# Nanobody variants against a zinc-ribbon domain-containing protein

The target is a zinc-ribbon domain-containing protein from Atribacterota, possibly a single domain of it.

Target sequence: MVLEGEVLKNYWNIFRLKMHLRSLIGEKDQGFLSLGKKAFQLIHDKELEREDLKENVQEILSIEDEIDQVREALHREMGQPPRKQCQSCGKYIDTYARYCPHCGNIQERSKSE

Starting nanobody (VHH): QVQLQESGGGLVQAGGSLRLSCAASGQSASRLYIGWFRQAPGKEREFVALITAGGRFAYYADSVQGRFTISRDNAETTVYLQMNSLKPEDTAVYYCAASRNLNGFDENGYDYWGQGTQVTVSS

The two are predicted to dock like this:
């Protein structure tokens, strides 16, 4: 009855995306742990400089961007309505959001009306 | 604006290997999700592989899983497709494609396309 090949491909797409999402979340947790350990040691030793944590923070931000992308891809594979991207930071937000929950910036309405 | 240039196509015997390259240039080219599609004569273009913008994950069509490996060099914004254990059914024009978002595993999710490179696998 169901087209076996197409159904299996959809399940495999969802499975792969969920596996990668889980991996990304784990990497983010490890990134924060590494950041915290490094910051703690540098502050304890009174050696913290402005640039010491910059790479750790940038890596975490990169992971968060990928998490956002994988979550929207999962959203689409599960047949849910598409979301829009924040006009300022690019993260996916509810289609009707007036403010971005990630960066706080206001979302302008379409000029079609 | 983004431009994609494929290279590395050619003729190879079954069981052989070939490496395709996709050089991306233009605005924010290092932040692109880049994939490979292929089209055999008389068939629709089909998904082959995709690598994420950061290079953390790759996705493959079932027909190439375990034989093809996609990778990227973000310093030069180049993506590679290593094709091993090639079969005659892999014969197609291979296209590099890109999107700023992870839009899925079919051609409708990609905004930028290369011109294609021919891969021919003989028996």
């Amino acid at each position: 009855m169901v087209l076996e090949g197409e159904v299996l491909k959809n399940y495999w797409n969802i499975f792969r995306l969920k596996m990668h999402l889980r991996s990304l979340i784990g990497e983010k947790d490890q990134g924060f742990l590494s950041l915290g350990k490094k910051a703690f040691q540098l502050i304890h030793d009174k050696e913290l400089e402005r640039e010491d944590l910059k790479e750790n923070v940038q890596e975490i931000l990169s992971i968060e961007d990928e998490i956002d992308q994988v979550r929207e891809a999962l959203h689409r594979e599960m047949g849910q309505p598409p979301r829009k991207q924040c006009q300022s930071c690019g993260k996916y937000i509810d289609t009707y959001a007036r403010y971005c929950p990630h960066c706080g910036n206001i979302q302008e309405r379409s000029k079609s009306e | 604006q983004v431009q994609l240039q494929e290279s590395g196509g050619g003729l190879v015997q079954a069981g052989g290997s070939l490496r395709l390259s996709c050089a991306a240039s233009g605005q924010s080219a290092s932040r692109l999700y880049i994939g490979w599609f292929r089209q055999a004569p008389g068939k629709e273009r089909e998904f082959v592989a995709l690598i994420t913008a950061g290079g953390r994950f790759a996705y493959y069509a079932d027909s190439v899983q375990g034989r093809f490996t996609i990778s990227r060099d973000n310093a030069e914004t180049t993506v590679y497709l290593q094709m091993n254990s090639l079969k005659p059914e892999d014969t197609a024009v291979y296209y590099c494609a890109a999107s700023r978002n992870l839009n899925g595993f079919d051609e409708n999710g990609y905004d930028y396309w290369g011109q294609g490179t021919q891969v021919t696998v003989s028996s």

Numbering runs sequentially along each chain, with no antibody scheme. The target site is mostly helical, with an acidic patch (E27, E59, E66), nonpolar side chains (L17, L24, I63, V70, A73) and polar or charged neighbours such as R16, H20 and Q69. The binder meets it mainly through CDR2 and CDR3.

All structures and binding effects here are computed, not measured, and may be mistaken. Each variant is built on the parent, the best design up to that point.

## L102V

This CDR3 swap scores far below the parent. Binder L102 lies against target Q69, V70 and A73, and its backbone hydrogen-bonds to Q69 and R76. With valine, the model finds no reliable placement for the binder. The shorter, beta-branched side chain may fail to reach the helix or may strain the loop.

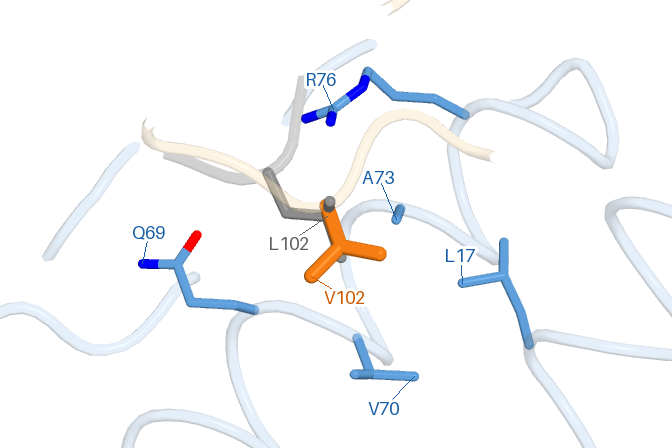
L102V near target L17, Q69, V70, A73 and R76, with the old side chain gray, the new one orange and target residues blue. Throughout, dashed lines are the polar contacts of just the one model drawn; the text follows the consensus of the predictions, so the two can differ.

## Y33P + A53P + F105P

The variant ranks far lower. In the parent, Y33 of CDR1 rests on target Q69, A53 of CDR2 grazes E66, and F105 of CDR3 covers N13 and L17. The prolines remove aromatic surface and restrict the backbone, and no dependable complex emerges. Any of them could be responsible.

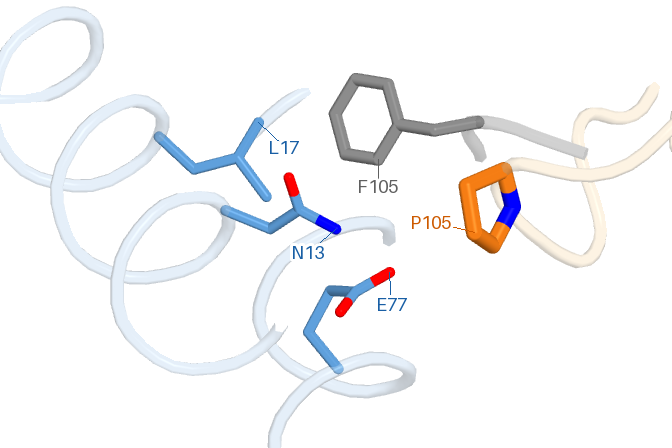
F105P near target N13, L17 and E77, with the variant laid onto the parent's pose.

## G54R + G55D + G104I

These swaps are far more likely to bind than the parent, by the model, and are carried forward. In CDR2, G54 offers only a backbone hydrogen bond to target E66, whereas R54 forms salt bridges with E27, E59 and E66 and lies along S62 and I63. The pose shifts, and binder R56 gives up its bridges to E27 and E59.

Where G55 only brushes target E66, D55 hydrogen-bonds to H20, though it sits near the like charges of E27 and E66. In CDR3, G104 hardly meets R76, while I104 sets a hydrophobic side chain against L17. Each change is plausibly useful, but their shares cannot be separated.

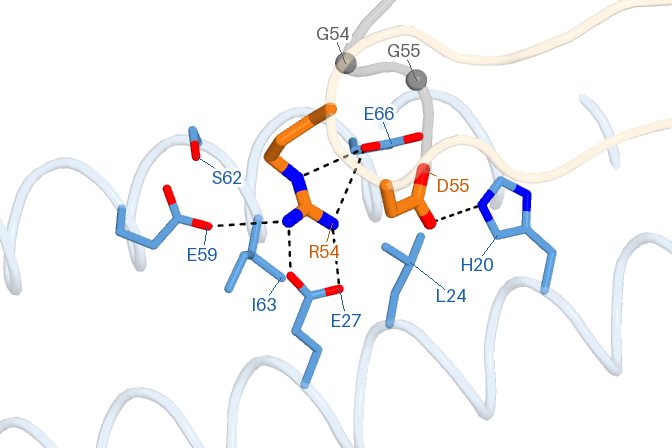
G54R and G55D among target H20, L24, E27, E59, S62, I63 and E66.

## A58P + F105Y + E107P

The combination scores above the parent and replaces it. Y105 keeps the contacts F105 now makes with target N13 and E77, polar neighbours that may suit a hydroxyl. P58 in CDR2 loses alanine's backbone hydrogen bond to R16, and CDR3 position 107 has no lasting target contact either way. Binder Y33 gains packing on E66, while T52 loses its hydrogen bond there. The contacts do not explain the gain; the prolines may stiffen the loops.

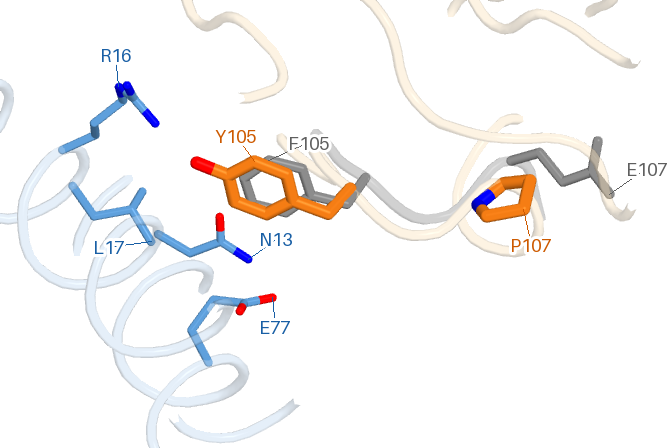
F105Y and E107P, with target N13, R16, L17 and E77.

## T52R + R54Y + Y105W

This set is expected to hurt badly. Tyrosine cannot reproduce the salt bridges from binder R54 to target E27 and E59. The added arginine replaces a small CDR2 residue at the edge of H20 and E66, and tryptophan enlarges the ring beside N13 and E77. The binder has no convincing pose, so lost charge pairing and crowding are only candidate explanations.

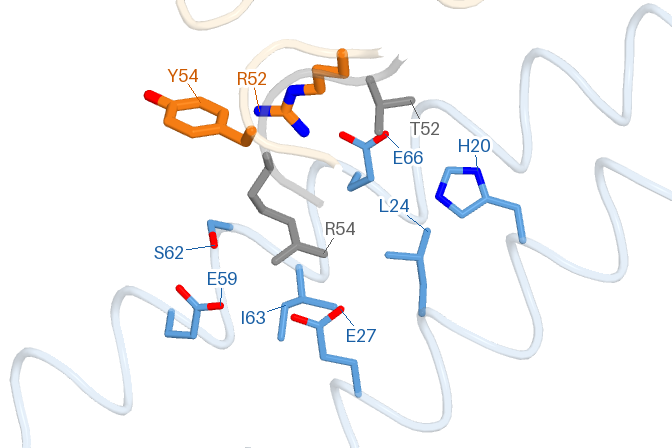
R54Y and T52R near target H20, L24, E27, E59, S62, I63 and E66, with the variant laid onto the parent's pose.

## F57I + Y59N + Y105F

The result falls far below the parent in score, and its placement is uncertain. In the parent's CDR2, F57 leans on target H20, while Y59 spans R16, L17 and H20 and hydrogen-bonds to the histidine. Losing those rings is the likelier cause, since phenylalanine at 105 is tolerated in earlier designs.

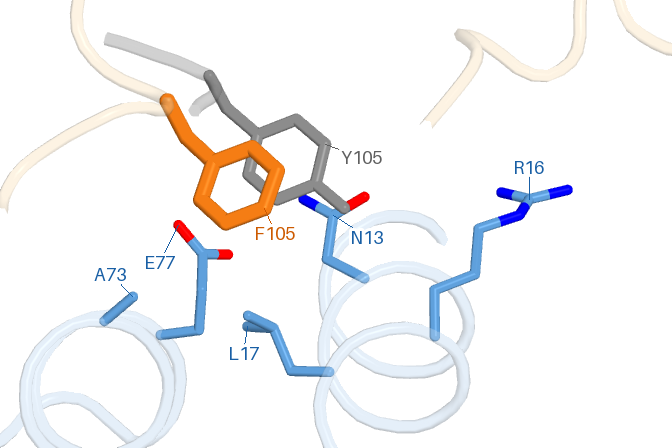
Y105F near target N13, R16, L17, A73 and E77, with the variant laid onto the parent's pose.

## A53W

A53W ranks higher and becomes the parent. Neither side chain holds a steady contact with the target. Nearby, binder T52 regains its hydrogen bond to target E66 and R54 packs against that glutamate, while Y33 eases away from it. The benefit appears indirect, perhaps from tryptophan settling the shape of CDR2.

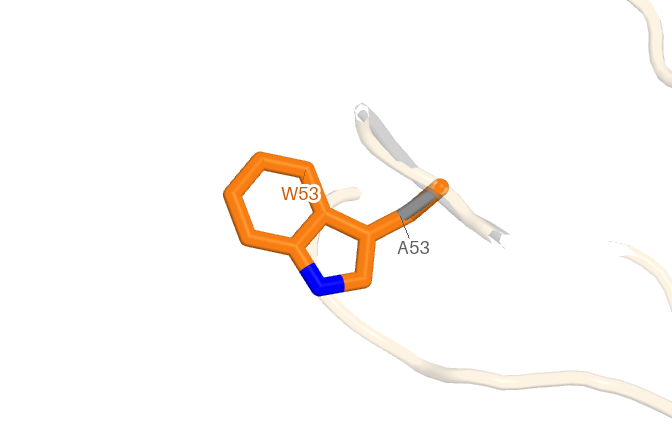
A53W, with no target residue close enough to be drawn.

## R54T + D55N + L102F

By the model, this variant is much less likely to bind. T54 hydrogen-bonds to target E66 but makes none of arginine's salt bridges. N55 trades the hydrogen bond with H20 for one with S23. F102 extends leucine's contacts to L17 and H20, while binder I104 loses L17 and Y59 loses R16. Lost charge pairing may matter, as may the larger ring displacing its neighbours.

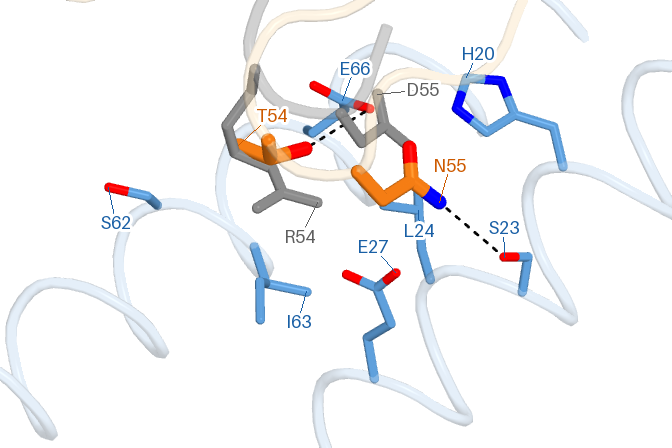
R54T and D55N among target H20, S23, L24, E27, S62, I63 and E66.

## T52N + F57D + I104W

These swaps rank far lower, with no trustworthy pose. They alter the threonine that bonds to target E66, replace the ring on H20 with a negative charge close to the acidic patch, and put a much bulkier residue where isoleucine meets L17. Each is a plausible liability, and none is isolated.

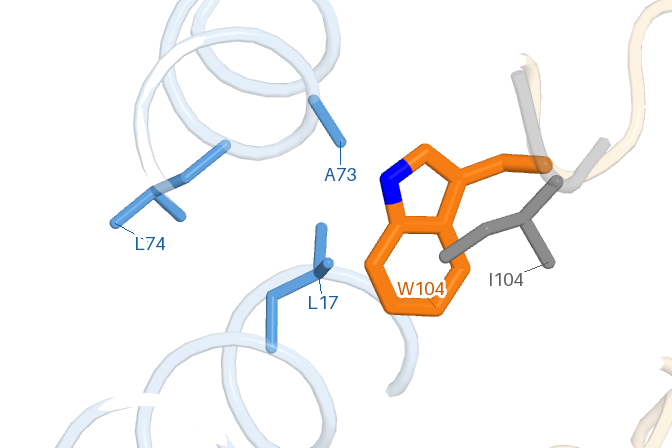
I104W near target L17, A73 and L74, with the variant laid onto the parent's pose.

## Y33Q

Y33Q scores far below the parent. Binder Y33 only skims target E66 and Q69, and glutamine still skims E66. Yet the pose moves: binder T52 loses its hydrogen bond to E66, R54 loses its bridge to E27, and framework D62 approaches the like charge of E77. The tyrosine may matter chiefly as support for CDR2.

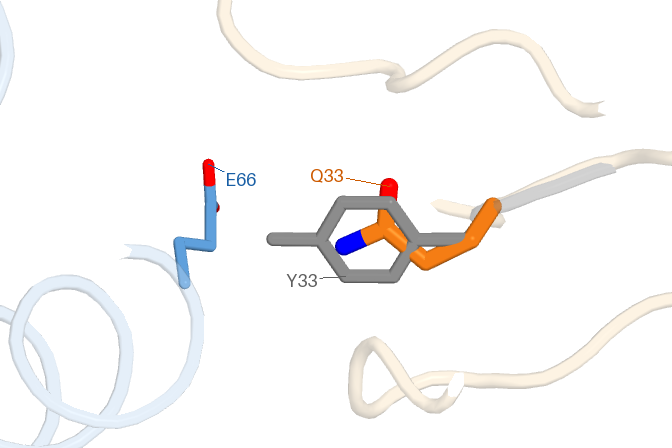
Y33Q beside target E66, with the parent laid onto the new pose.

## T52L

A large drop in rank follows T52L. The threonine hydrogen-bonds to target E66, whereas leucine has no hydroxyl and leaves the complex poorly defined. An earlier parent improves despite losing that bond, so extra bulk in a tight space may count as much as the missing hydroxyl.

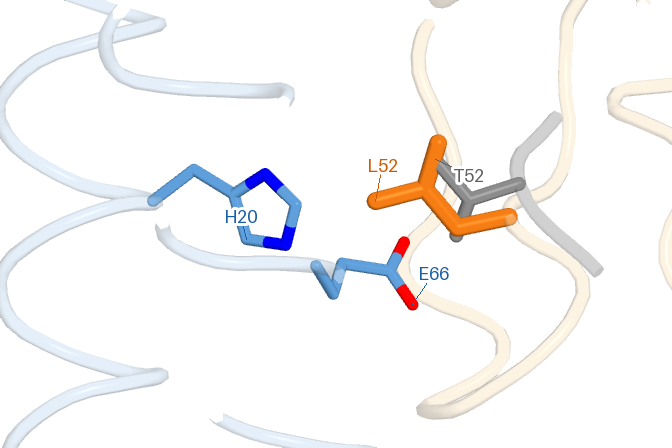
T52L between target H20 and E66.

## Y33M

Methionine here is expected to hurt a great deal. It loses even tyrosine's light touch on target E66 and Q69. As with glutamine, binder T52 releases E66 and R54 releases E27, and a new salt bridge from binder R31 to E59 does not compensate. Hydrophobicity alone seems unable to replace the ring.

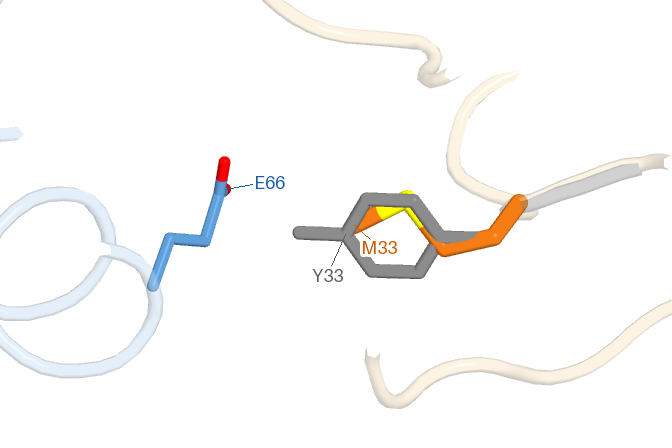
Y33M beside target E66, with the parent laid onto the new pose.

## Y33S

Y33S ranks lower, though by less than glutamine or methionine. Serine has no stable target contact, the pose shifts, and binder T52 and R54 again lose their bonds to target E66 and E27, respectively. This recurring pattern suggests that Y33 helps position CDR2. The contacts do not show why serine costs less.

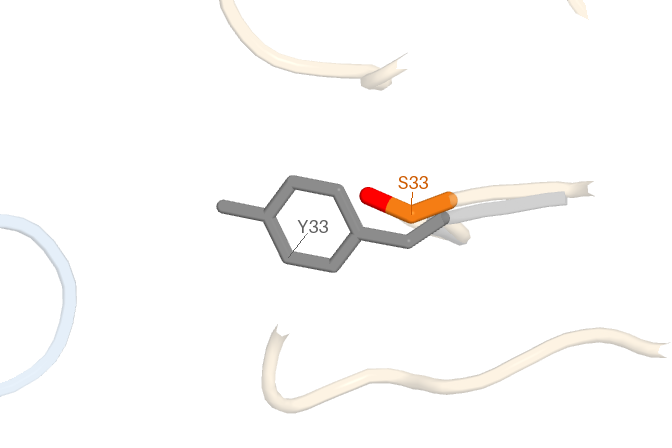
Y33S with the parent laid onto the new pose and no target residue close enough to be drawn.

## A29L + R54K + I104L

This variant is less likely to bind, by the model. CDR1 position 29 stays off the target, and L104 keeps isoleucine's contact with L17. K54 retains the salt bridge to target E59 and hydrogen-bonds to S62, but no longer bridges E27 or E66. Arginine's broad guanidinium probably spans these carboxylates better than lysine's amine, although the other swaps may contribute.

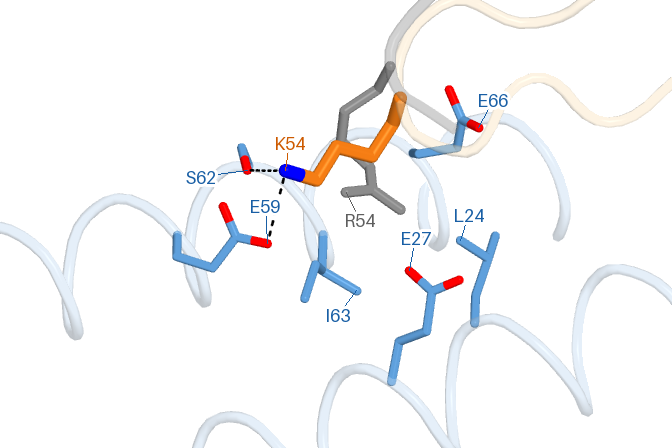
R54K among target L24, E27, E59, S62, I63 and E66.

## F57I + N101F + Y105N

The combination scores far below the parent and cannot be placed with confidence. In CDR3, binder N101 hydrogen-bonds to target Q69 and Q85, which a phenylalanine side chain cannot do. The other swaps strip the rings from H20 and from N13 and E77. Every variant altering F57 fares poorly, but always alongside other swaps.

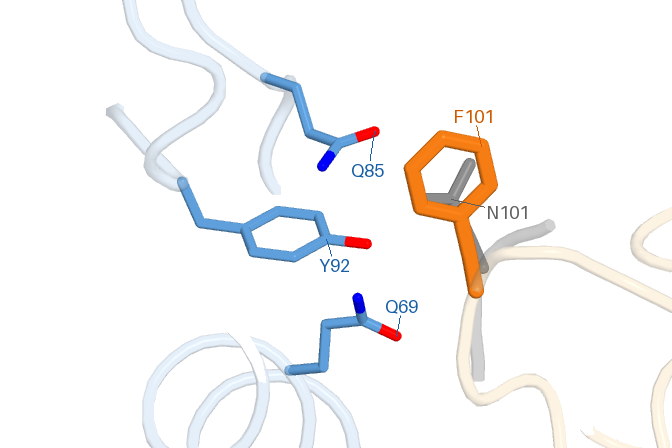
N101F near target Q69, Q85 and Y92.

## D55M

D55M ranks far lower. Methionine removes the like-charge approach to target E27 and E66 and nestles against S23, L24 and E27. However, the hydrogen bond to H20 disappears, as does the bridge from binder R54 to E27. The aspartate's anchoring on H20, and perhaps its positioning of R54, seems to outweigh the repulsion.

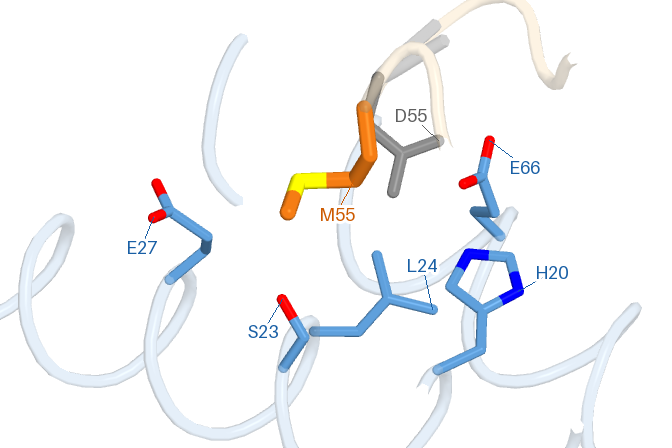
D55M among target H20, S23, L24, E27 and E66.

## The final design

The best design carries A53W + G54R + G55D + A58P + G104I + F105Y + E107P. It ranks far higher than the start, and its interface is predicted with confidence.

Final sequence: QVQLQESGGGLVQAGGSLRLSCAASGQSASRLYIGWFRQAPGKEREFVALITWRDRFPYYADSVQGRFTISRDNAETTVYLQMNSLKPEDTAVYYCAASRNLNIYDPNGYDYWGQGTQVTVSS

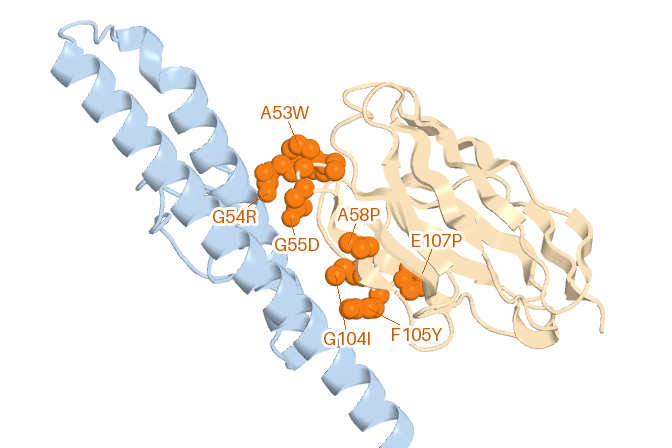
The whole final complex, with the target pale blue, the binder pale orange and side chains that differ from the start as orange spheres.

## What this target wants

The predictions favor a CDR2 that serves both the target's acidic patch and H20. That means arginine at binder position 54 for E27, E59 and E66, a small hydroxyl-bearing residue at 52 for E66, and aspartate at 55 for H20. Rings at 57 and 59 cover H20, with Y59 also reaching R16 and L17. Binder framework residues Y60, D62 and Q65 hold target R16, though no swap tests them.

In CDR3, the favored design has a polar amide at 101 for target Q69 and Q85, leucine at 102 for Q69, V70 and A73, a medium aliphatic side chain at 104 for L17, and a ring at 105 for N13 and E77. The evidence for 54, 57, 59, 101, 104 and 105 comes only from combined swaps. Binder Y33 and W53 are also preferred, apparently as supports for CDR2.

Single swaps argue against valine at 102, leucine at 52, methionine at 55 and replacing Y33. Combined swaps add caution about giving up R54 or the rings on H20. In these predictions, neither added contacts nor the removal of a like-charge pair is enough to make a better design.